The target is a lanthionine synthetase LanC family protein from Lactococcus, or possibly one domain of it: MFLLTYNFEKYEKQIIKIANGMDVKFSKSMDFEKGLSGIAYFLLMVYQKTGNKKYLSWADEQLRTCKLFIKNKKLYNFYTKSYEEGFLKGYEGYKFIKELRRKL

The starting binder is a nanobody, numbered sequentially along its chain: QVQLAESGGGLVQPGGSLRLSCSASGGSSDPPYTGWYRQAPGKQRELVASILTPPLPLTNYADSVKGRFTISRDNVEKRVYLEMNNLKPEDTAVYYCNAATIAGEYWGQGTQVTVSS

In silico complex, binder last:
């Protein structure tokens, strides 16, 4: 995450190689810290730097998958085995990444 | 690790204004996510406003504070502010700063905001 924000120009080829491996349909979790919300955020950042719309499409599918695990503004976290609200482990992370997508 | 310090709370009359500040120190002192939460006596802690900065600043507000509160980030001072205008008695609560990095989630100790005649 931090390498993308500070160092895309320096590490472009490595970042793109990683991004091209992240057409992930399912993950062990849906959260920002360890799951699909975080992967989607990474792909949206690469889209913004490259303009390649495949990353946008992959992130859209991942966010749709995350939505299936949301109830009452909480996101199920497969590692904590509970519904979580916060940014890293729960709903707040998903909500911000969905809002980022909407503005792109 | 990251330590958060809140300031700017106090007593104010209805319709008044306050500005809360949250600063981070220790670790990497530049968390990308900062949220302001509040907890009134006998109520659950609730999100008030939050900000995520890279790649562009994105903000989120509770419906009860939209149009009255503004969250912002000063990248030079490394501070996050909550500007609270047109305060109402129901805004009375302890306000907590929350920050998230890849290393974890951190909370401040809270600052009291009291809106009363």
């Amino acid at each position: 995450m931090f390498l993308l924000t500070y160092n895309f120009e320096k590490y472009e080829k490595q970042i793109i190689k990683i991004a091209n491996g992240m057409d992930v349909k399912f993950s062990k979790s849906m959260d920002f810290e360890k799951g699909l919300s975080g992967i989607a955020y990474f792909l949206l950042m690469v889209y913004q730097k490259t303009g390649n719309k495949k990353y946008l499409s992959w992130a859209d599918e991942q966010l749709r998958t995350c939505k299936l695990f949301i109830k009452n503004k909480k996101l199920y976290n497969f590692y904590t085995k509970s519904y979580e609200e916060g940014f890293l482990k729960g709903y707040e992370g998903y909500k911000f990444i969905k809002e980022l997508r909407r503005k792109l | 690790q990251v330590q958060l310090a809140e300031s700017g709370g106090g007593l104010v009359q209805p319709g008044g204004s306050l500005r809360l500040s949250c600063s981070a120190s220790g670790g990497s002192s530049d968390p990308p996510y900062t949220g302001w939460y509040r907890q009134a006596p006998g109520k659950q802690r609730e999100l008030v406003a939050s900000i995520l900065t890279p790649p562009l600043p994105l903000t989120n507000y509770a419906d009860s504070v939209k149009g009255r509160f503004t969250i912002s980030r000063d990248n030079v001072e490394k501070r996050v502010y909550l500007e609270m205008n047109n305060l109402k008695p129901e805004d009375t609560a302890v306000y907590y700063c929350n920050a998230a990095t890849i290393a974890g989630e951190y909370w401040g100790q809270g600052t009291q905001v009291t809106v009363s005649s």

The site is largely helical. The target offers hydrophobic and aromatic side chains, including Phe2, Tyr41, Met45, Phe87, Leu88, Phe96 and Leu100, alongside the charged Glu92, Lys95, Glu99 and Lys103. All structures here are predictions, and every effect on binding is judged from a model's assessment of the interface, not from experiment. Each step changes the nanobody and is compared with the parent, the best design up to that point.

What happens with Pro54→Leu, Ile102→Gln and Ala103→Ser?

Pro54, in CDR2, makes a backbone hydrogen bond to the target's Tyr41. In CDR3, Ile102 rests on the target's Phe2, while Ala103 has no steady contact. Predicted binding is improved, and this design becomes the parent. Leu54 only grazes Tyr41, Gln102 lies against the target's Leu3, Ser103 stays clear, and the binder's Ala100 loses touch with Phe87. These contacts do not explain the gain, and no single change can be credited.

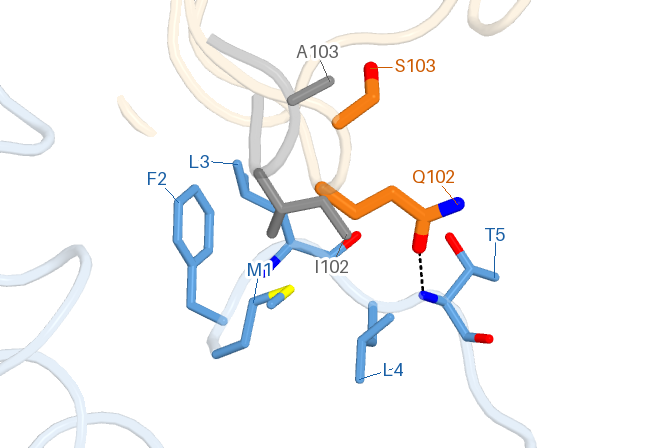
Ile102→Gln and Ala103→Ser near target residues Met1 to Thr5, with old side chains in gray, new ones in orange and the target's in blue. In every panel, a dashed line is a polar contact in that particular model; the text counts only contacts that most of the models share.

How does Tyr33→Arg fare in CDR1?

Tyr33 packs against the target's Phe87, Glu92 and Phe96, and hydrogen-bonds to Glu92. Predicted binding is essentially unchanged, so the parent stays. Arg33 keeps Phe87 and forms a salt bridge with Glu92, but gives up Phe96. The charge pairing may roughly repay the lost aromatic packing.

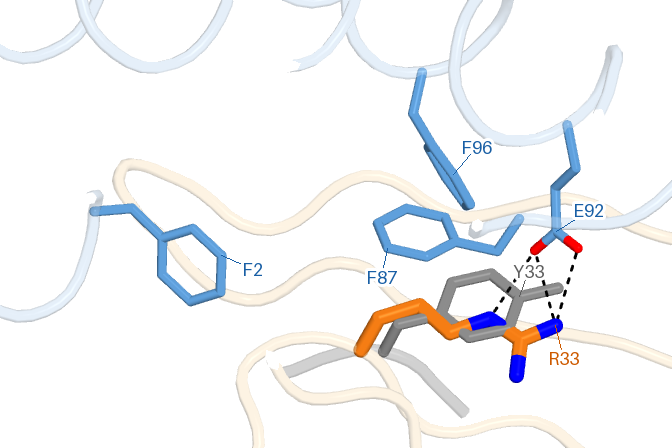
Tyr33→Arg with the target's Phe87, Glu92 and Phe96.

What about Tyr33→Met with Leu58→His and Gly104→Leu?

Besides Tyr33, with its hold on the target's Phe87, Glu92 and Phe96, this step replaces CDR2's Leu58, which lies against Phe96, Glu99, Leu100 and Lys103, and CDR3's Gly104, which brushes Leu88. The variant is far less likely to bind, by the model, and is dropped. No reliable pose emerges. Methionine cannot reproduce the tyrosine's hydrogen bond, and histidine is more polar than leucine, so either could be at fault.

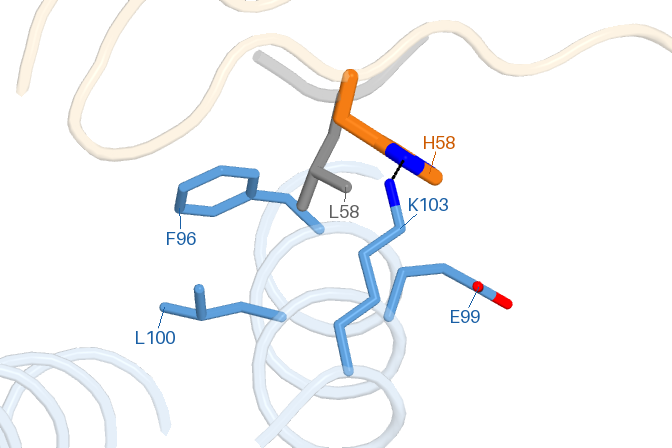
Leu58→His with the target's Phe96, Glu99, Leu100 and Lys103.

How does CDR3 respond to Thr101→Tyr, Gln102→Tyr and Gly104→Val?

Thr101 has no steady partner, Gln102 touches the target's Leu3, and Gly104 just reaches Leu88. The set is predicted to be tolerated, with no real gain, and is not kept. Tyr102 meets the target's Phe2 and Phe32, while Tyr101 and Val104 only skim Leu88. The binder's Pro32 loses Phe2, so the new packing may simply replace the old.

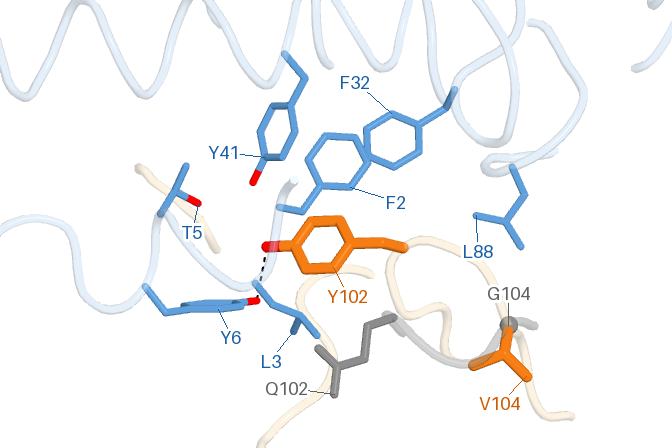
Gln102→Tyr and Gly104→Val near the target's Phe2, Phe32 and Leu88.

And Thr101→Glu, Gly104→Ile and Glu105→Phe in the same loop?

Thr101 makes no lasting contact, and Gly104 and Glu105 sit at the fringe of the target's Leu88. Predicted binding is sharply reduced, and the parent remains. The model cannot place this variant with confidence. So little contact is at stake that the cause may lie in the loop's shape, or in the relocated negative charge.

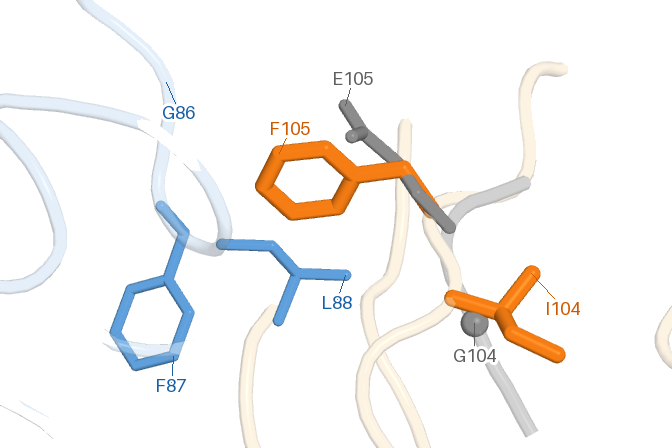
Glu105→Phe and Gly104→Ile laid onto the parent's pose, beside the target's Gly86, Phe87 and Leu88.

What follows from Tyr33→Glu and Pro55→Gly?

Tyr33 donates a hydrogen bond to the target's Glu92 and touches Phe87 and Phe96. Pro55, in CDR2, nestles against the target's Met45, Gln48 and Leu100. The pair is predicted to be severely damaging and is discarded. With no dependable pose, the reasons are inferred: Glu33 would face another negative charge, and glycine would remove the proline's packing and loosen the loop.

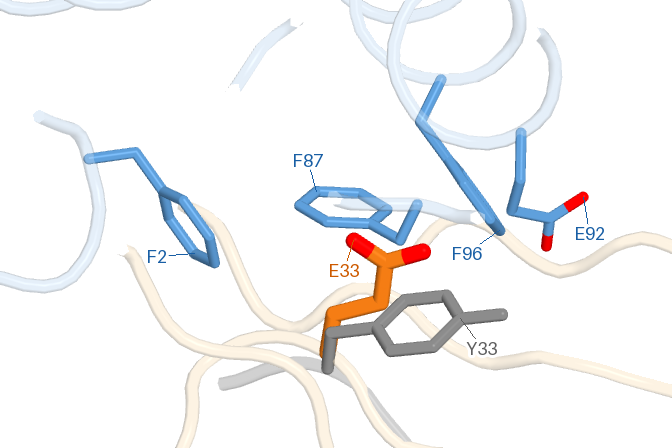
Tyr33→Glu laid onto the parent's pose, with the target's Phe87, Glu92 and Phe96.

Where do Ser50→His and Ala100→Tyr lead?

Ser50, in CDR2, hydrogen-bonds to the target's Glu92 and touches Phe96, while CDR3's Ala100 sits against Leu88. By the model, this design is much less likely to bind, and it is set aside. It has no trustworthy pose. Both changes put a ring where a small side chain already meets the target, so crowding at either position is plausible.

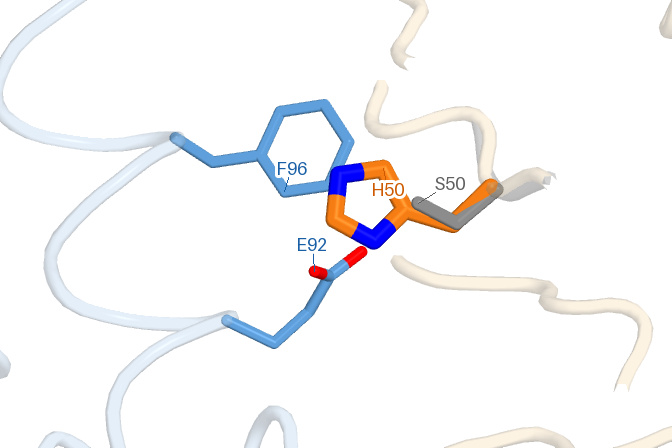
Ser50→His laid onto the parent's pose, with the target's Glu92 and Phe96.

What is the effect of Tyr33→Lys with Leu54→Met?

Tyr33 again starts out against the target's Phe87, Glu92 and Phe96, and Leu54 hardly reaches Tyr41. The variant is predicted to bind more weakly, so the parent holds. Lys33 forms a salt bridge with Glu92 and keeps Phe87 but not Phe96. Met54 touches the target's Tyr6 and makes the backbone hydrogen bond to Tyr41, while the binder's Leu52 slips off Phe87. Thinner packing on the two phenylalanines may outweigh the gains, though neither change is isolated.

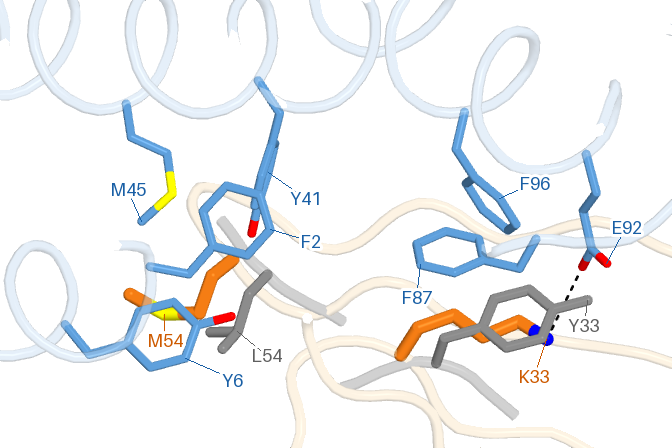
Tyr33→Lys and Leu54→Met with the target's Tyr6, Tyr41, Phe87, Glu92 and Phe96.

How do Pro55→Trp and Ala100→Met play out?

Pro55 fits against the target's Met45, Gln48 and Leu100, and the binder's Ala100 against Leu88. Predicted binding is greatly reduced, and neither change is kept. No convincing arrangement of the complex is found. Tryptophan may be too large for the proline's niche, and the long methionine could also be hard to accommodate.

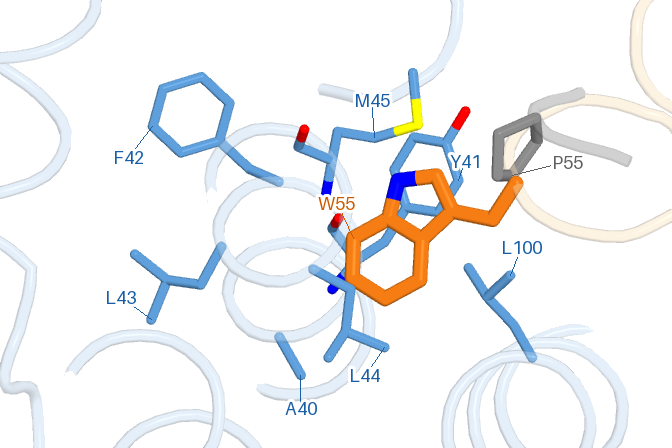
Pro55→Trp laid onto the parent's pose, near the target's Tyr41, Met45 and Leu100.

What comes of Leu54→Phe and Gln102→Phe?

Leu54 has only a glancing contact with the target's Tyr41, and Gln102 rests on Leu3. The model rates this design less likely to bind, leaving the parent in place. Phe54 reaches the target's Tyr6, and Phe102 settles among Phe2, Tyr6, Phe32 and Tyr41. The contacts offer no clear reason for the loss, but they show that more aromatic packing need not improve the prediction.

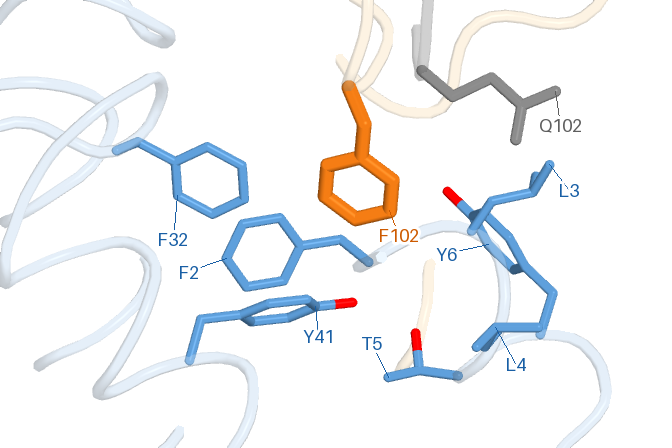
Gln102→Phe with the target's Phe2, Tyr6, Phe32 and Tyr41.

What does Pro57→Val do on its own?

Pro57 lies in CDR2 and has no steady contact with the target. The change is predicted to be advantageous, and it enters the parent. Val57 also stays off the target, but the binder's Ala100 regains Phe87. The effect is presumably indirect: removing a proline may let the loop position its neighbors more favorably.

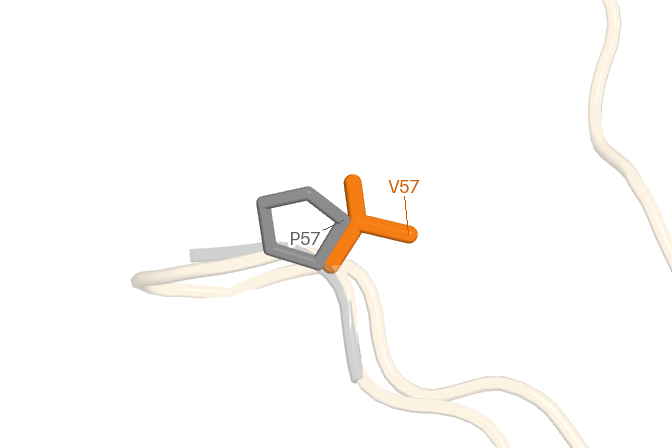
Pro57→Val, with no target residue close enough to be drawn.

What if Tyr33→Val, Ile51→Val and Leu58→Gln come together?

In this parent, Tyr33 packs against the target's Phe87 and Phe96. Ile51, in CDR2, grazes Phe96, and Leu58 spans Phe96, Glu99, Leu100 and Lys103. The variant is predicted to bind far more weakly and is not carried forward. Its placement is uncertain. Each change shrinks a side chain or makes it polar near Phe96, which probably strips away hydrophobic cover.

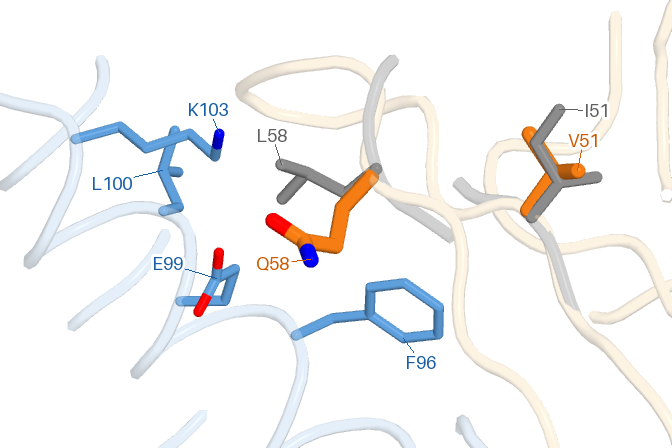
Leu58→Gln and Ile51→Val laid onto the parent's pose, with the target's Phe96, Glu99, Leu100 and Lys103.

How does the pair Ser29→Asp and Glu105→Ser turn out?

Ser29, in CDR1, has no steady partner, and Glu105 only brushes the target's Leu88. Predicted binding is heavily reduced, so the parent is retained. The model settles on no clear pose, and the old contacts do not explain why. An altered loop shape or the new charge in CDR1 might be involved.

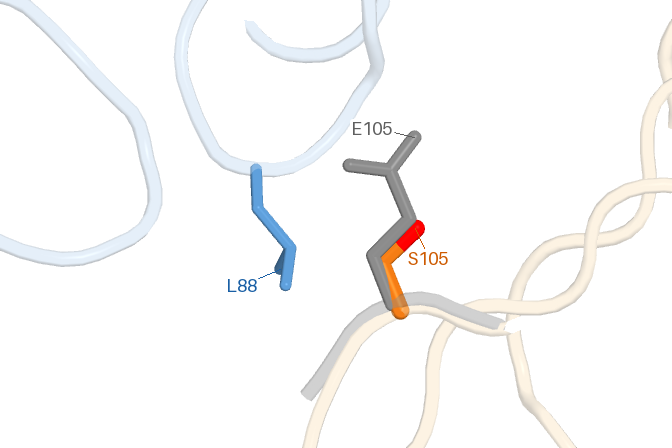
Glu105→Ser laid onto the parent's pose, beside the target's Leu88.

What about Pro32→Ile alone?

The binder's Pro32, in CDR1, rests on the target's Phe2. This change is predicted to be damaging and is not adopted here. Ile32 spreads across the target's Phe2, Tyr6, Phe32, Tyr41 and Phe87, while the framework's Leu47 loses contact with Glu92. Isoleucine suits such an aromatic patch chemically, so the loss may reflect how it fits with the surrounding loops in this parent.

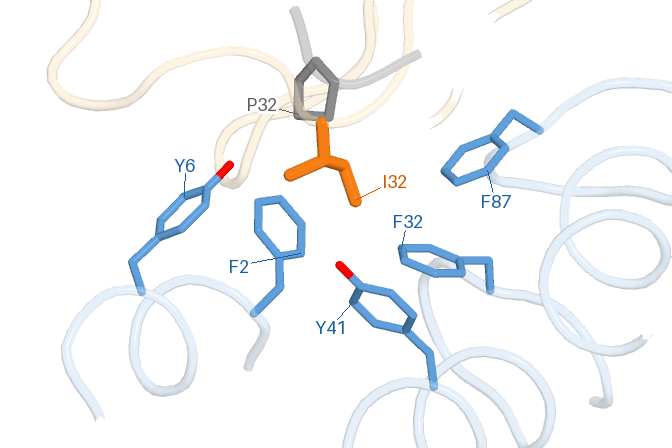
Pro32→Ile with the target's Phe2, Tyr6, Phe32, Tyr41 and Phe87.

And Pro32→Ile together with Leu54→Pro and Glu105→Ser?

Pro32 touches the target's Phe2, Leu54 now lies against Tyr6, and Glu105 skims Leu88. The combination is predicted to bind more tightly and becomes the parent. Ile32 meets the target's Phe2, Phe32, Tyr41 and Phe87. The restored Pro54 keeps Tyr6 and recovers the backbone hydrogen bond to Tyr41, while Ser105 remains marginal. Since Ile32 alone lowers predicted binding, the gain depends on one or both companions, perhaps through proline setting CDR2 in a compatible shape. Ser105 is evidently acceptable here, which casts suspicion on Asp29 in the earlier pair.

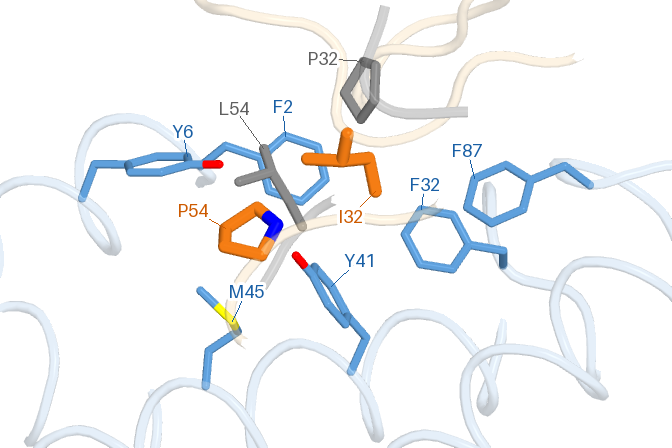
Pro32→Ile and Leu54→Pro with the target's Phe2, Tyr6, Phe32, Tyr41 and Phe87.

What results from Tyr33→Gly, Leu52→Arg and Leu58→Trp?

Tyr33 and CDR2's Leu52 both lie on the target's Phe87 and Phe96, with Tyr33 also bonding to Glu92. Leu58 covers Phe96, Glu99, Leu100 and Lys103. The model finds this variant far less likely to bind, and the parent stands. No pose is well supported. Removing a ring, putting a charge against phenylalanines and adding bulk could each disturb the same hydrophobic center.

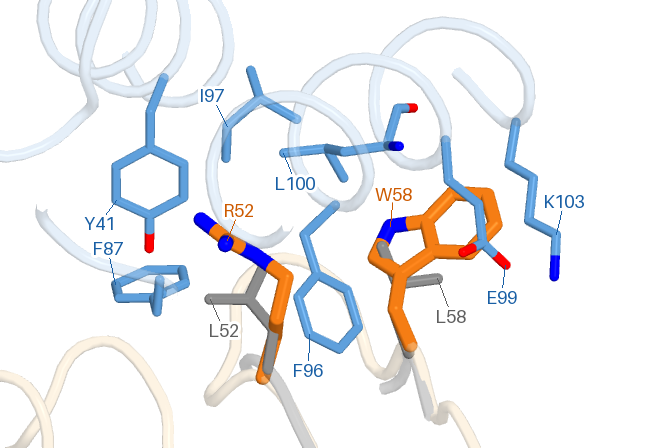
Leu58→Trp and Leu52→Arg laid onto the parent's pose, near the target's Phe87, Phe96, Leu100 and Lys103.

How do Ser28→Thr and Ala100→Val compare with the parent?

Ser28, in CDR1, just reaches the target's Leu3, and Ala100 sits against Phe87 and Leu88. Predicted binding is improved, and both changes are kept. Thr28 has no steady contact, while Val100 keeps the alanine's partners. A modestly larger hydrophobic side chain may fill this spot better, where tyrosine and methionine might overfill it, though none is tested alone.

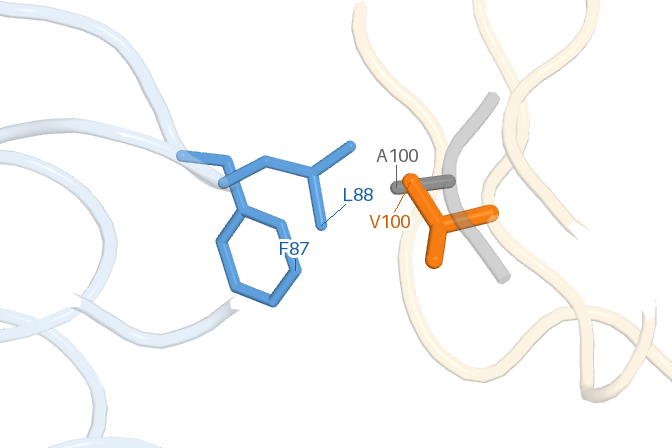
Ala100→Val with the target's Phe87 and Leu88.

That step gives the best design overall: QVQLAESGGGLVQPGGSLRLSCSASGGTSDPIYTGWYRQAPGKQRELVASILTPPLVLTNYADSVKGRFTISRDNVEKRVYLEMNNLKPEDTAVYYCNAVTQSGSYWGQGTQVTVSS

It carries Ser28→Thr, Pro32→Ile, Pro57→Val, Ala100→Val, Ile102→Gln, Ala103→Ser and Glu105→Ser, with Pro54 back in place. Its interface is confidently modelled, and it is predicted to bind much more tightly than the starting nanobody.

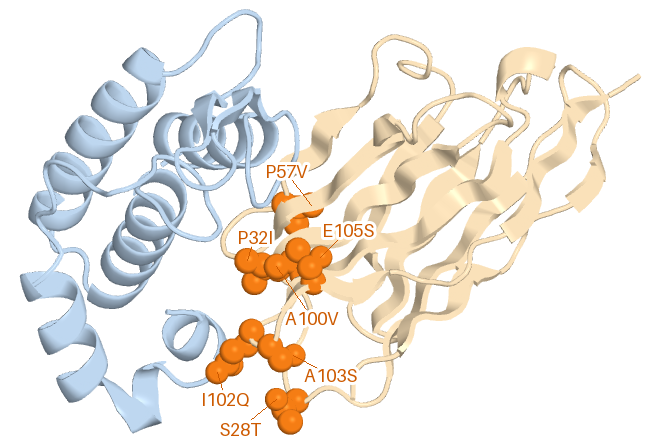
The final complex, with the target in pale blue, the binder in pale orange and the side chains that differ from the start as orange spheres.

What, then, does this target want from a binder?

The predictions favor hydrophobic cover over its Phe87 and Phe96, supplied by the binder's Tyr33 and Leu52, with Leu58 extending from Phe96 to Leu100 and Lys103. They favor hydrogen-bonding partners for the charges alongside: Tyr33 and the small Ser50 for the target's Glu92, and the framework's Asn60 for Lys95. Arginine can stand in at binder position 33, but brings no predicted gain.

Around that center, compact side chains are preferred. The binder's Pro54 offers its backbone to the target's Tyr41, Pro55 fits against Met45, Gln48 and Leu100, and Leu56 reaches Leu100, Lys103 and Leu104. Val100 suits the target's Phe87 and Leu88. Ile32 covers its Phe2 and Phe32, but is favored only in the company of Pro54 and Ser105, and Gln102 suffices beside Phe2. Val57 shows that a position without target contact can matter too.

The predictions argue against small or acidic residues at binder position 33, polar or bulky replacements for Leu52 and Leu58, large side chains at 50 and 100, and exchanging Pro55 for glycine or tryptophan. These cautions come from combined changes, so individual blame is uncertain. Extra aromatic rings at 54 and 102 add contacts without improving predicted binding.